# A nanobody against a strand surface of acetolactate synthase

An arginine, long and positively charged, sat beside a glutamate on one strand of the site studied here. The target was acetolactate synthase, or possibly a single domain of it, and the binder was a 120-residue nanobody.

Target sequence: MEWKFQLTAAARPRVLSRVMQLFDQQSLNVRSLVFTQTAEVIVIQALVEVEAALAQRLQAKLYRQIDLREVMLTACEERLSGIIEEKVMP

Starting nanobody: QVQLQESGGGLVQAGGSLRLSCAASGRTDGIAVMAWFRQTPGKEREFVAAIFWRSGSTLYADSVKGRLTISRGNAKNTVSLQMNVLKPDDTAVYYCAALAWEGDTIDAYWGQGTQVTVSS

A model of the two together, with the target as the first chain:
Amino acid sequence: MEWKFQLTAAARPRVLSRVMQLFDQQSLNVRSLVFTQTAEVIVIQALVEVEAALAQRLQAKLYRQIDLREVMLTACEERLSGIIEEKVMP
Amino acid sequence: QVQLQESGGGLVQAGGSLRLSCAASGRTDGIAVMAWFRQTPGKEREFVAAIFWRSGSTLYADSVKGRLTISRGNAKNTVSLQMNVLKPDDTAVYYCAALAWEGDTIDAYWGQGTQVTVSS
Repeated sequence: MEWKFQLTAAARPRVLSRVMQLFDQQSLNVRSLVFTQTAEVIVIQALVEVEAALAQRLQAKLYRQIDLREVMLTACEERLSGIIEEKVMP
Repeated sequence: QVQLQESGGGLVQAGGSLRLSCAASGRTDGIAVMAWFRQTPGKEREFVAAIFWRSGSTLYADSVKGRLTISRGNAKNTVSLQMNVLKPDDTAVYYCAALAWEGDTIDAYWGQGTQVTVSS
């Protein structure tokens, strides 16, 4: 199941790498990553294929990271069936 | 699209207080961070304070710590900047800013600014 993680943080060194290390420790399939950093704040959005129980545990672990201020988790339950289904060519 | 409108600027005597407000309208459901910046003529915009919208956590520039306070305003989708013990150096145009998700992107929005003038 695909989950959207939306993270906000104070702009400090190695915030992105610490986040990615947590995903790597669970061998997760990160399907997309958006990272924006200003001088003051970092915002990250990750689409991750993961089971619901693990997604909630990762949210809790991320929340304990130094510099992370918000961790929002949203289920991406509407999938385009065309993306999953290979087209049968006429 | 987020529209930002500042209010509350004006002329105040040194040592005095002022409260700025910023109202966000439009597609506000994606707001992640709201912030205040200030600018004096001939200088770059300077960060003042930010509030992380869902947690309420705050962040301040060292130059204003302890004197200026960012908080959610009383009205929906508003942020306030309480400014205490004002100094002439606080004279600037104060801008409200927001970072907001728009689908898979994060966009920055700015207000038009409100003038704060601190006389000695």

Residues were numbered sequentially along each chain, without an antibody numbering scheme. All structures and outcomes came from computational modelling of the interface, and none was measured in an experiment.

The arginine was target R69. In the starting model, the binder's CDR2 loop lay against it, its neighbor E70 and nearby T8, A9, V41 and M72. CDR3 covered a second patch, including target Q6, V34, T36, V43, I44 and Q45, while framework residues F37 and F47 rested on the target's loop residue E40. Each variant was compared with its parent, the best design up to that point.

## The end of CDR2 and nearby CDR1

T58L ranked lower than the starting design. Binder T58 had hydrogen-bonded to target R69 through its backbone, and the leucine variant had no reliable pose. Leucine retains those backbone atoms, so the contact did not explain the loss; a more hydrophobic side chain may have suited this part of the loop poorly.

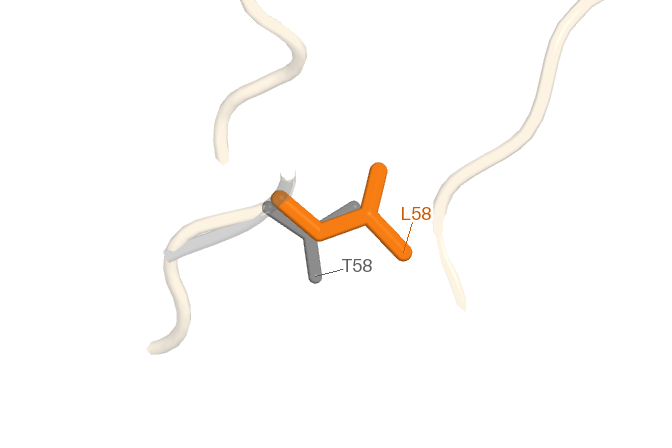
T58L, with the old side chain in gray and the new one in orange; target residues, blue in these close-ups, were too distant to be drawn here. Only one of the repeated predictions is pictured each time, with dashes for its possible hydrogen bonds; the text counts only contacts that most of the models share.

Computed binding went down with V33S/L59Y. In the parent, binder V33 in CDR1 only grazed target V41, and L59 in CDR2 brushed E40, V41 and R69. The variant could not be placed with confidence. Serine removed hydrophobic surface and tyrosine added a bulky ring, but their effects could not be separated.

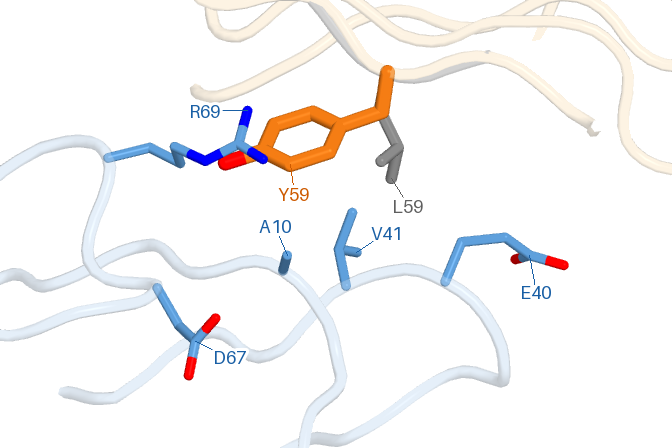
L59Y laid onto the parent's pose, with target A10, E40, V41, D67 and R69.

L59A was also predicted to bind worse. The leucine's contacts with target E40, V41 and R69 had been marginal, yet trimming it to a methyl group left no dependable pose. It may have filled space at the rim of the interface or supported neighboring binder residues.

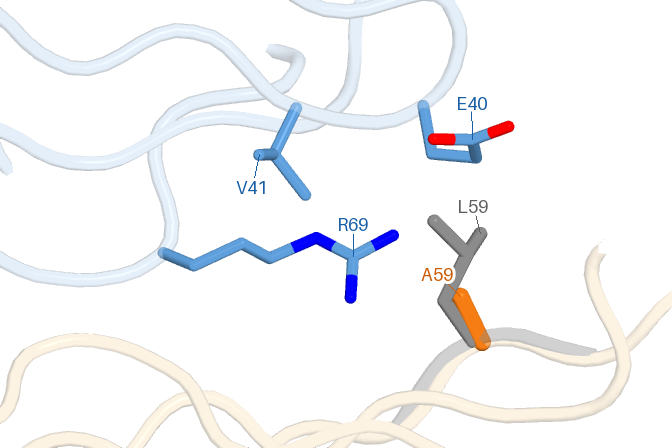
L59A laid onto the parent's pose, with target E40, V41 and R69.

## CDR2 along target R69 and E70

F52V was expected to be a weaker binder. The ring of binder F52 had lain across target T8, A9, V41, R69 and E70, and with valine the model found no convincing arrangement. Valine is hydrophobic too, but was probably too short to span this surface.

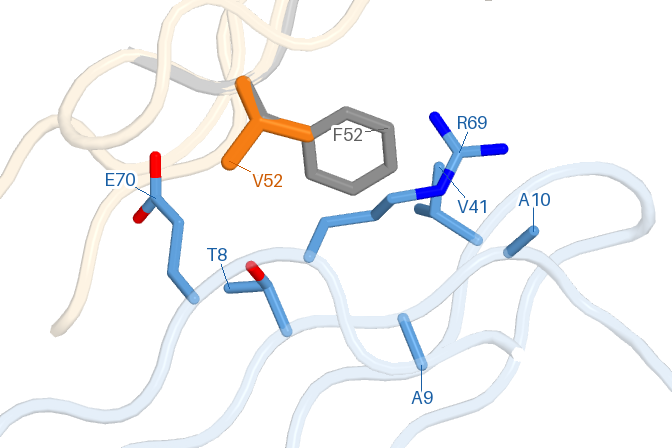
F52V laid onto the parent's pose, with target T8, A9, A10, V41, R69 and E70.

With R54K, computed binding fell. Binder R54 had made a backbone hydrogen bond to target E70 and packed against E70 and M72. Lysine kept the positive charge but gave no trustworthy pose, suggesting that charge alone did not substitute for arginine's flat guanidinium group.

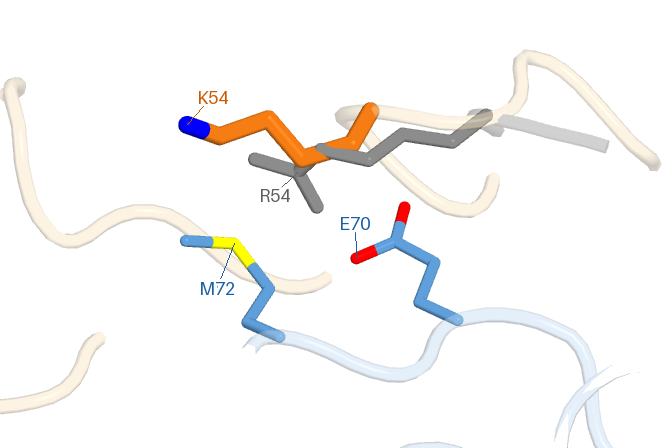
R54K beside target E70 and M72.

R54Y ranked below the parent as well, and its position on the target was uncertain. Tyrosine offered a flat surface in place of the arginine that had rested on target E70 and M72, but it may have lacked the flexibility or charge suited to an acidic neighbor.

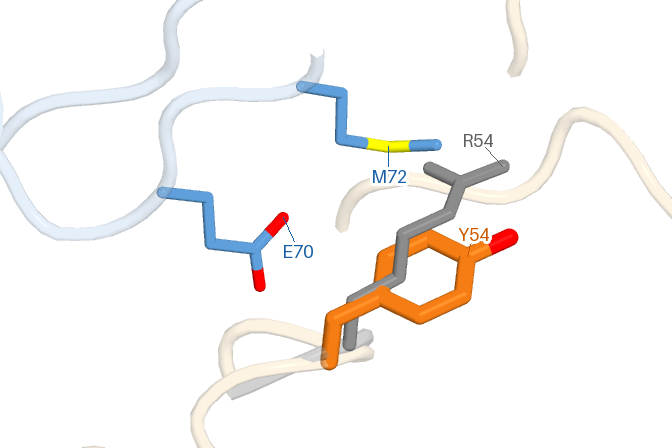
R54Y beside target E70 and M72.

F52N lowered computed binding. A small polar amide replaced the ring that had covered target T8, A9, V41, R69 and E70, and no well-defined complex emerged. Together with the valine result, this pointed to a need for a broad side chain at binder position 52.

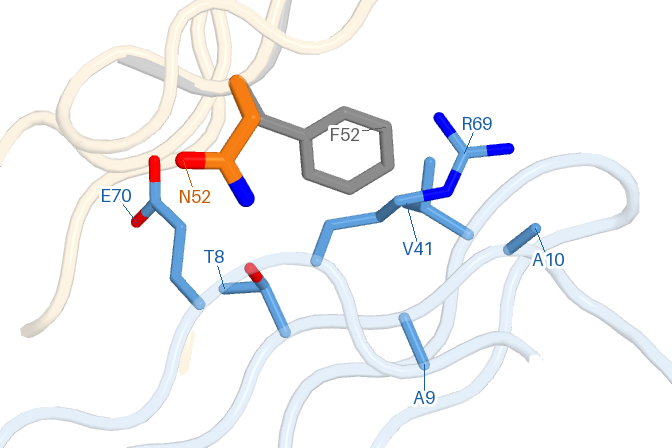
F52N laid onto the parent's pose, with target T8, A9, A10, V41, R69 and E70.

## CDR3 over target V43

The W101N variant was predicted to bind worse than the parent. Binder W101 had packed against target Q6, V34, V43, I44 and Q45, a patch of aliphatic residues and glutamines. Asparagine gave no reliable pose. Although it could in principle hydrogen-bond to a glutamine, it probably left too much of the nonpolar surface uncovered.

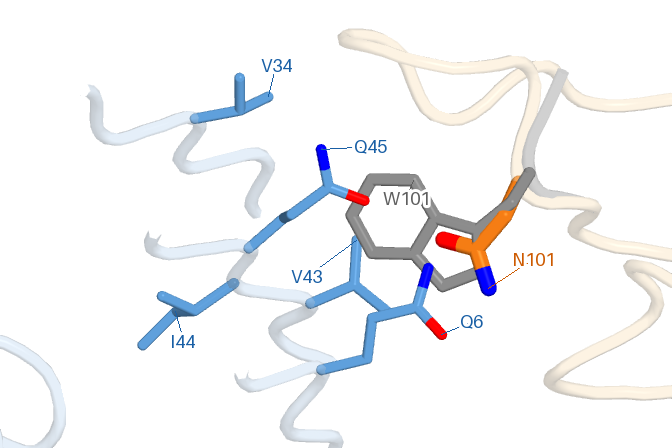
W101N laid onto the parent's pose, with target Q6, V34, V43, I44 and Q45.

## CDR2 from position 52 to 58

R54M was expected to be a weaker binder. Methionine kept a long, flexible chain where the binder's arginine had met target E70 and M72, but the complex could not be modelled confidently. Since charge, a ring and length had each fallen short, arginine's combination of reach, flatness and hydrogen-bond donors seemed to matter.

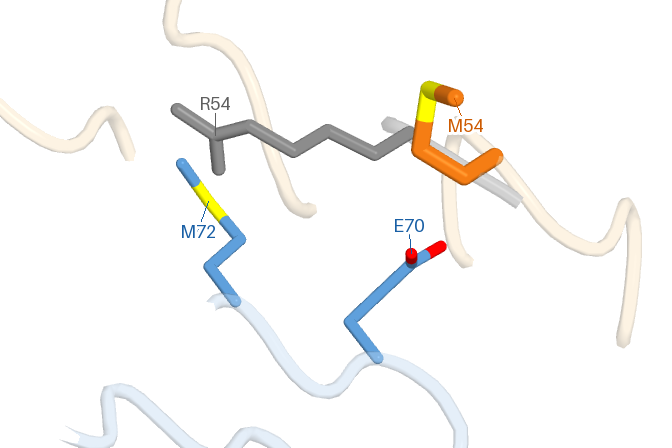
R54M beside target E70 and M72.

F52W/T58Q ranked about level with the parent. Binder W52 hydrogen-bonded to target T8 and packed on A9, A10, V41 and R69, though no longer on E70. Q58 kept the backbone hydrogen bond to R69. Elsewhere, binder R54 gained a salt bridge with E70, L99 packed on V41, and G103 made a backbone hydrogen bond to Q6. Against this, W53 and S55 lost their backbone hydrogen bonds to E70, and S55 stopped packing on it.

The gains and losses apparently balanced. A larger ring at 52 and a polar residue at 58 were tolerated together, but the pair was not carried forward.

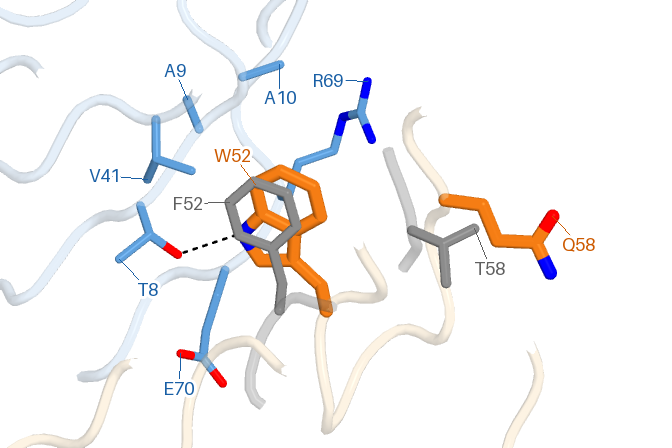
F52W/T58Q with target T8, A9, A10, V41, R69 and E70.

Computed binding dropped with F52V/R54E, which had no credible pose. The variant gave up the binder's ring over target T8, A9 and V41, and put a negative charge where R54 had faced E70. Repulsion was plausible, but F52V had already ranked lower alone, so the glutamate's share was unknown.

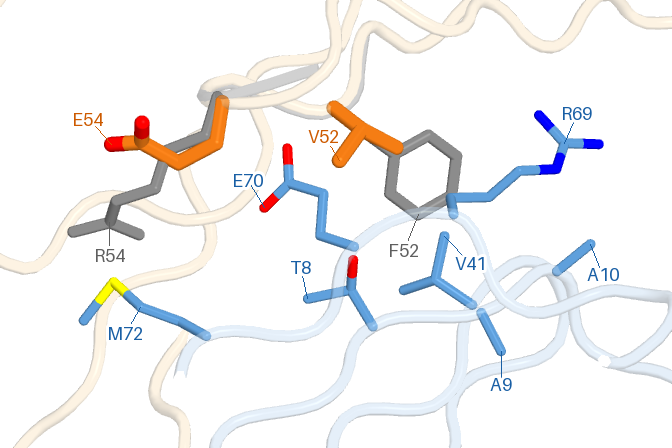
F52V/R54E laid onto the parent's pose, with target T8, A9, A10, V41, R69, E70 and M72.

S57A ranked lower. Binder S57 had packed against target R69 and hydrogen-bonded to it, whereas the alanine variant could not be positioned reliably. The only chemical change was the loss of a hydroxyl, which suggested that R69 favored an oxygen-bearing partner here.

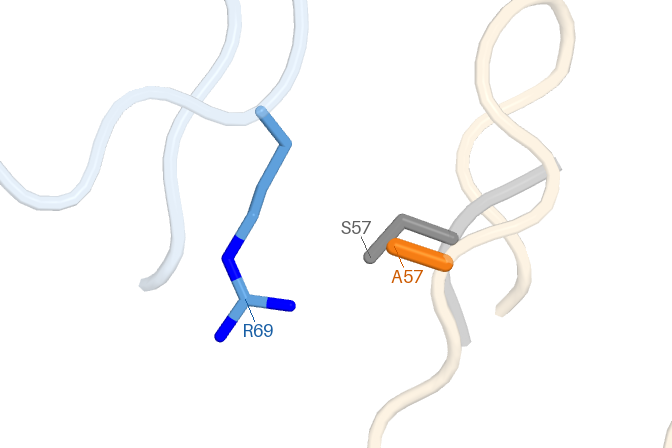
S57A beside target R69.

## CDR2 and CDR3 together

S55R/W101H was predicted to bind worse, and its pose was unresolved. Binder S55 had nestled against target E70, hydrogen-bonding to it through the backbone and also to the backbone of R69. W101 had covered the patch around V43. Arginine may have crowded the CDR2 turn, and histidine may have been too small and polar for the patch, but neither was tested alone.

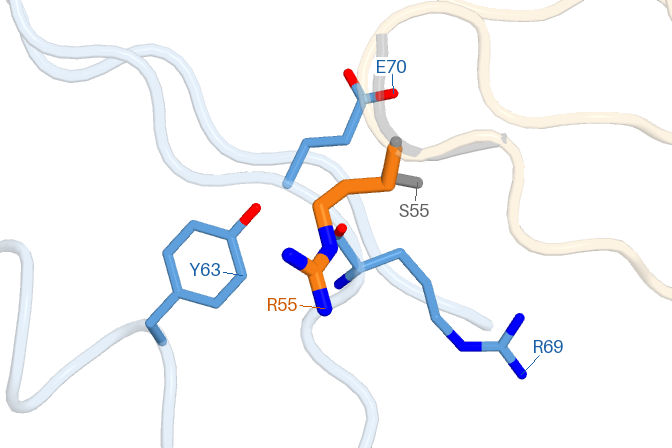
S55R laid onto the parent's pose, with target Y63, R69 and E70.

Computed binding went up with S57D/A108L, which became the new parent. Binder D57 still packed on target R69, although the serine's hydrogen bond was gone and no salt bridge was seen in this model. Position 108 in CDR3 had no persistent target contact as either alanine or leucine. A negative charge near R69 was a plausible reason for the gain, but an indirect effect of L108 on CDR3 could not be excluded.

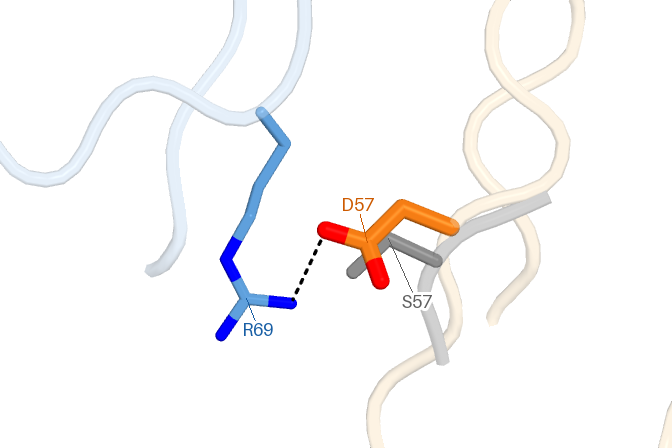
S57D beside target R69.

## CDR1 facing target T8 and V41

V33I, added to S57D/A108L, was expected to be a stronger binder. In that parent, binder V33 made no lasting contact with the target, whereas isoleucine packed on T8 and V41. Its extra carbon appeared to close a small hydrophobic gap, outweighing the loss of the hydrogen bond from binder S55 to the backbone of R69. The replacement was kept.

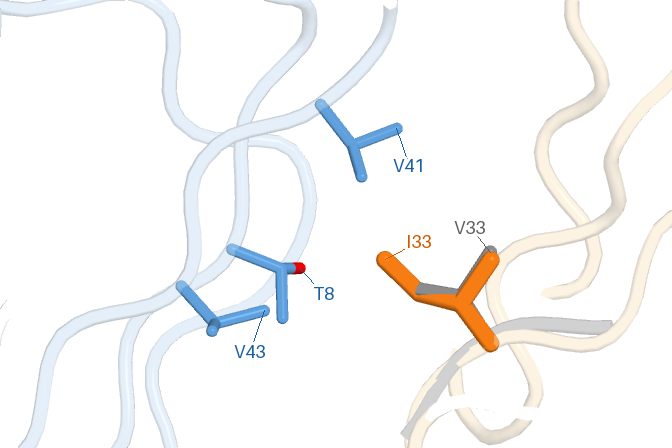
V33I with target T8, V41 and V43.

## The hydrophobic residues of CDR3

I106F ranked far below the V33I/S57D/A108L parent. Binder I106 had packed on target T36 and V43, but phenylalanine kept only V43, and framework F37 lost its contact with E40. A salt bridge that formed between binder D57 and target R69 did not compensate. The rigid ring probably fitted this spot less well than the branched chain, and isoleucine was retained.

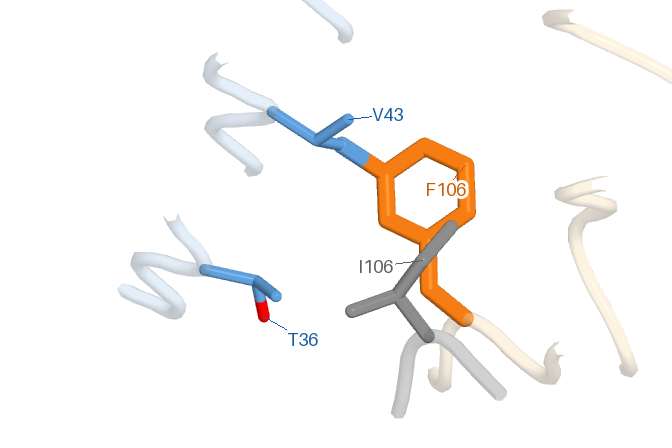
I106F with target T36 and V43.

W101F, made on the same parent, was predicted to bind better and was adopted. Binder F101 kept the packing on target Q6, V43 and Q45 but gave up V34 and I44. Meanwhile, binder I106 reached V34, G103 made a backbone hydrogen bond to Q45, and D57 formed a salt bridge with R69.

The smaller ring may have let CDR3 settle more closely while preserving the nonpolar face that asparagine and histidine would have supplied poorly. The salt bridge had also appeared with I106F, so it was not by itself a sign of improvement.

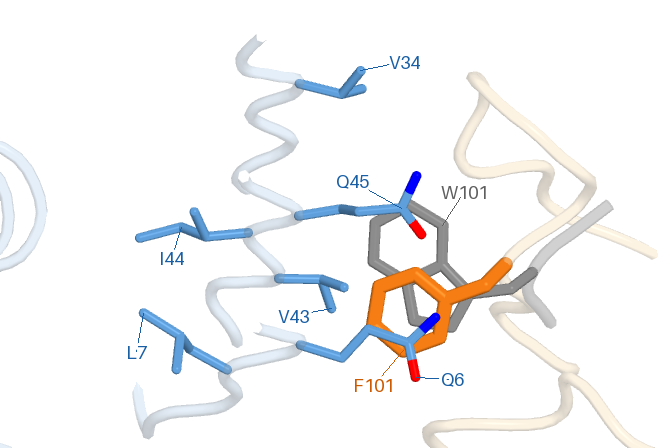
W101F with target Q6, L7, V34, V43, I44 and Q45.

## The assembled interface

The best design overall was V33I/S57D/W101F/A108L. It ranked far higher than the starting nanobody, and its interface was predicted with confidence.

Final sequence: QVQLQESGGGLVQAGGSLRLSCAASGRTDGIAIMAWFRQTPGKEREFVAAIFWRSGDTLYADSVKGRLTISRGNAKNTVSLQMNVLKPDDTAVYYCAALAFEGDTIDLYWGQGTQVTVSS

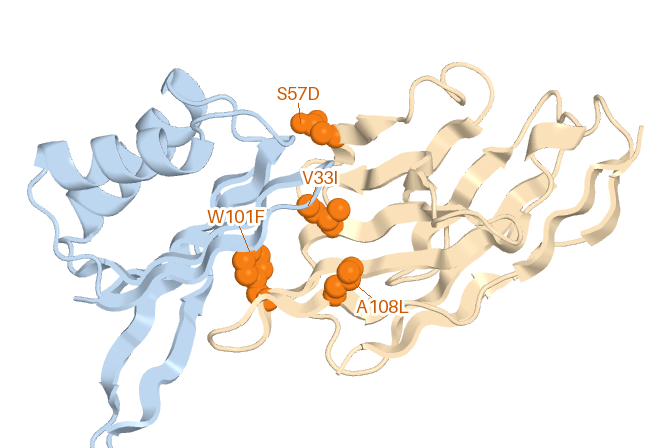
The final complex, with the target in pale blue, the binder in pale orange and the side chains that differ from the start as orange spheres.

Along target R69 and E70, the predictions favored a CDR2 with a large aromatic residue at binder position 52, arginine at 54 and an oxygen-bearing side chain at 57. Aspartate served at 57, although it was only tested together with L108. The backbones of W53, R54 and S55 hydrogen-bonded to E70, while binder L59 packed on target A10 and framework F47 on E40.

On the more hydrophobic surface, the predictions favored fit over sheer size: isoleucine at binder position 33 against target T8 and V41, phenylalanine at 101 over Q6, V43 and Q45, and isoleucine at 106 against V34, T36, V43 and I44. They disfavored small side chains at 52, lysine, tyrosine or methionine at 54, alanine at 57 or 59, leucine at 58, a small polar residue at 101 and, most strongly, phenylalanine at 106.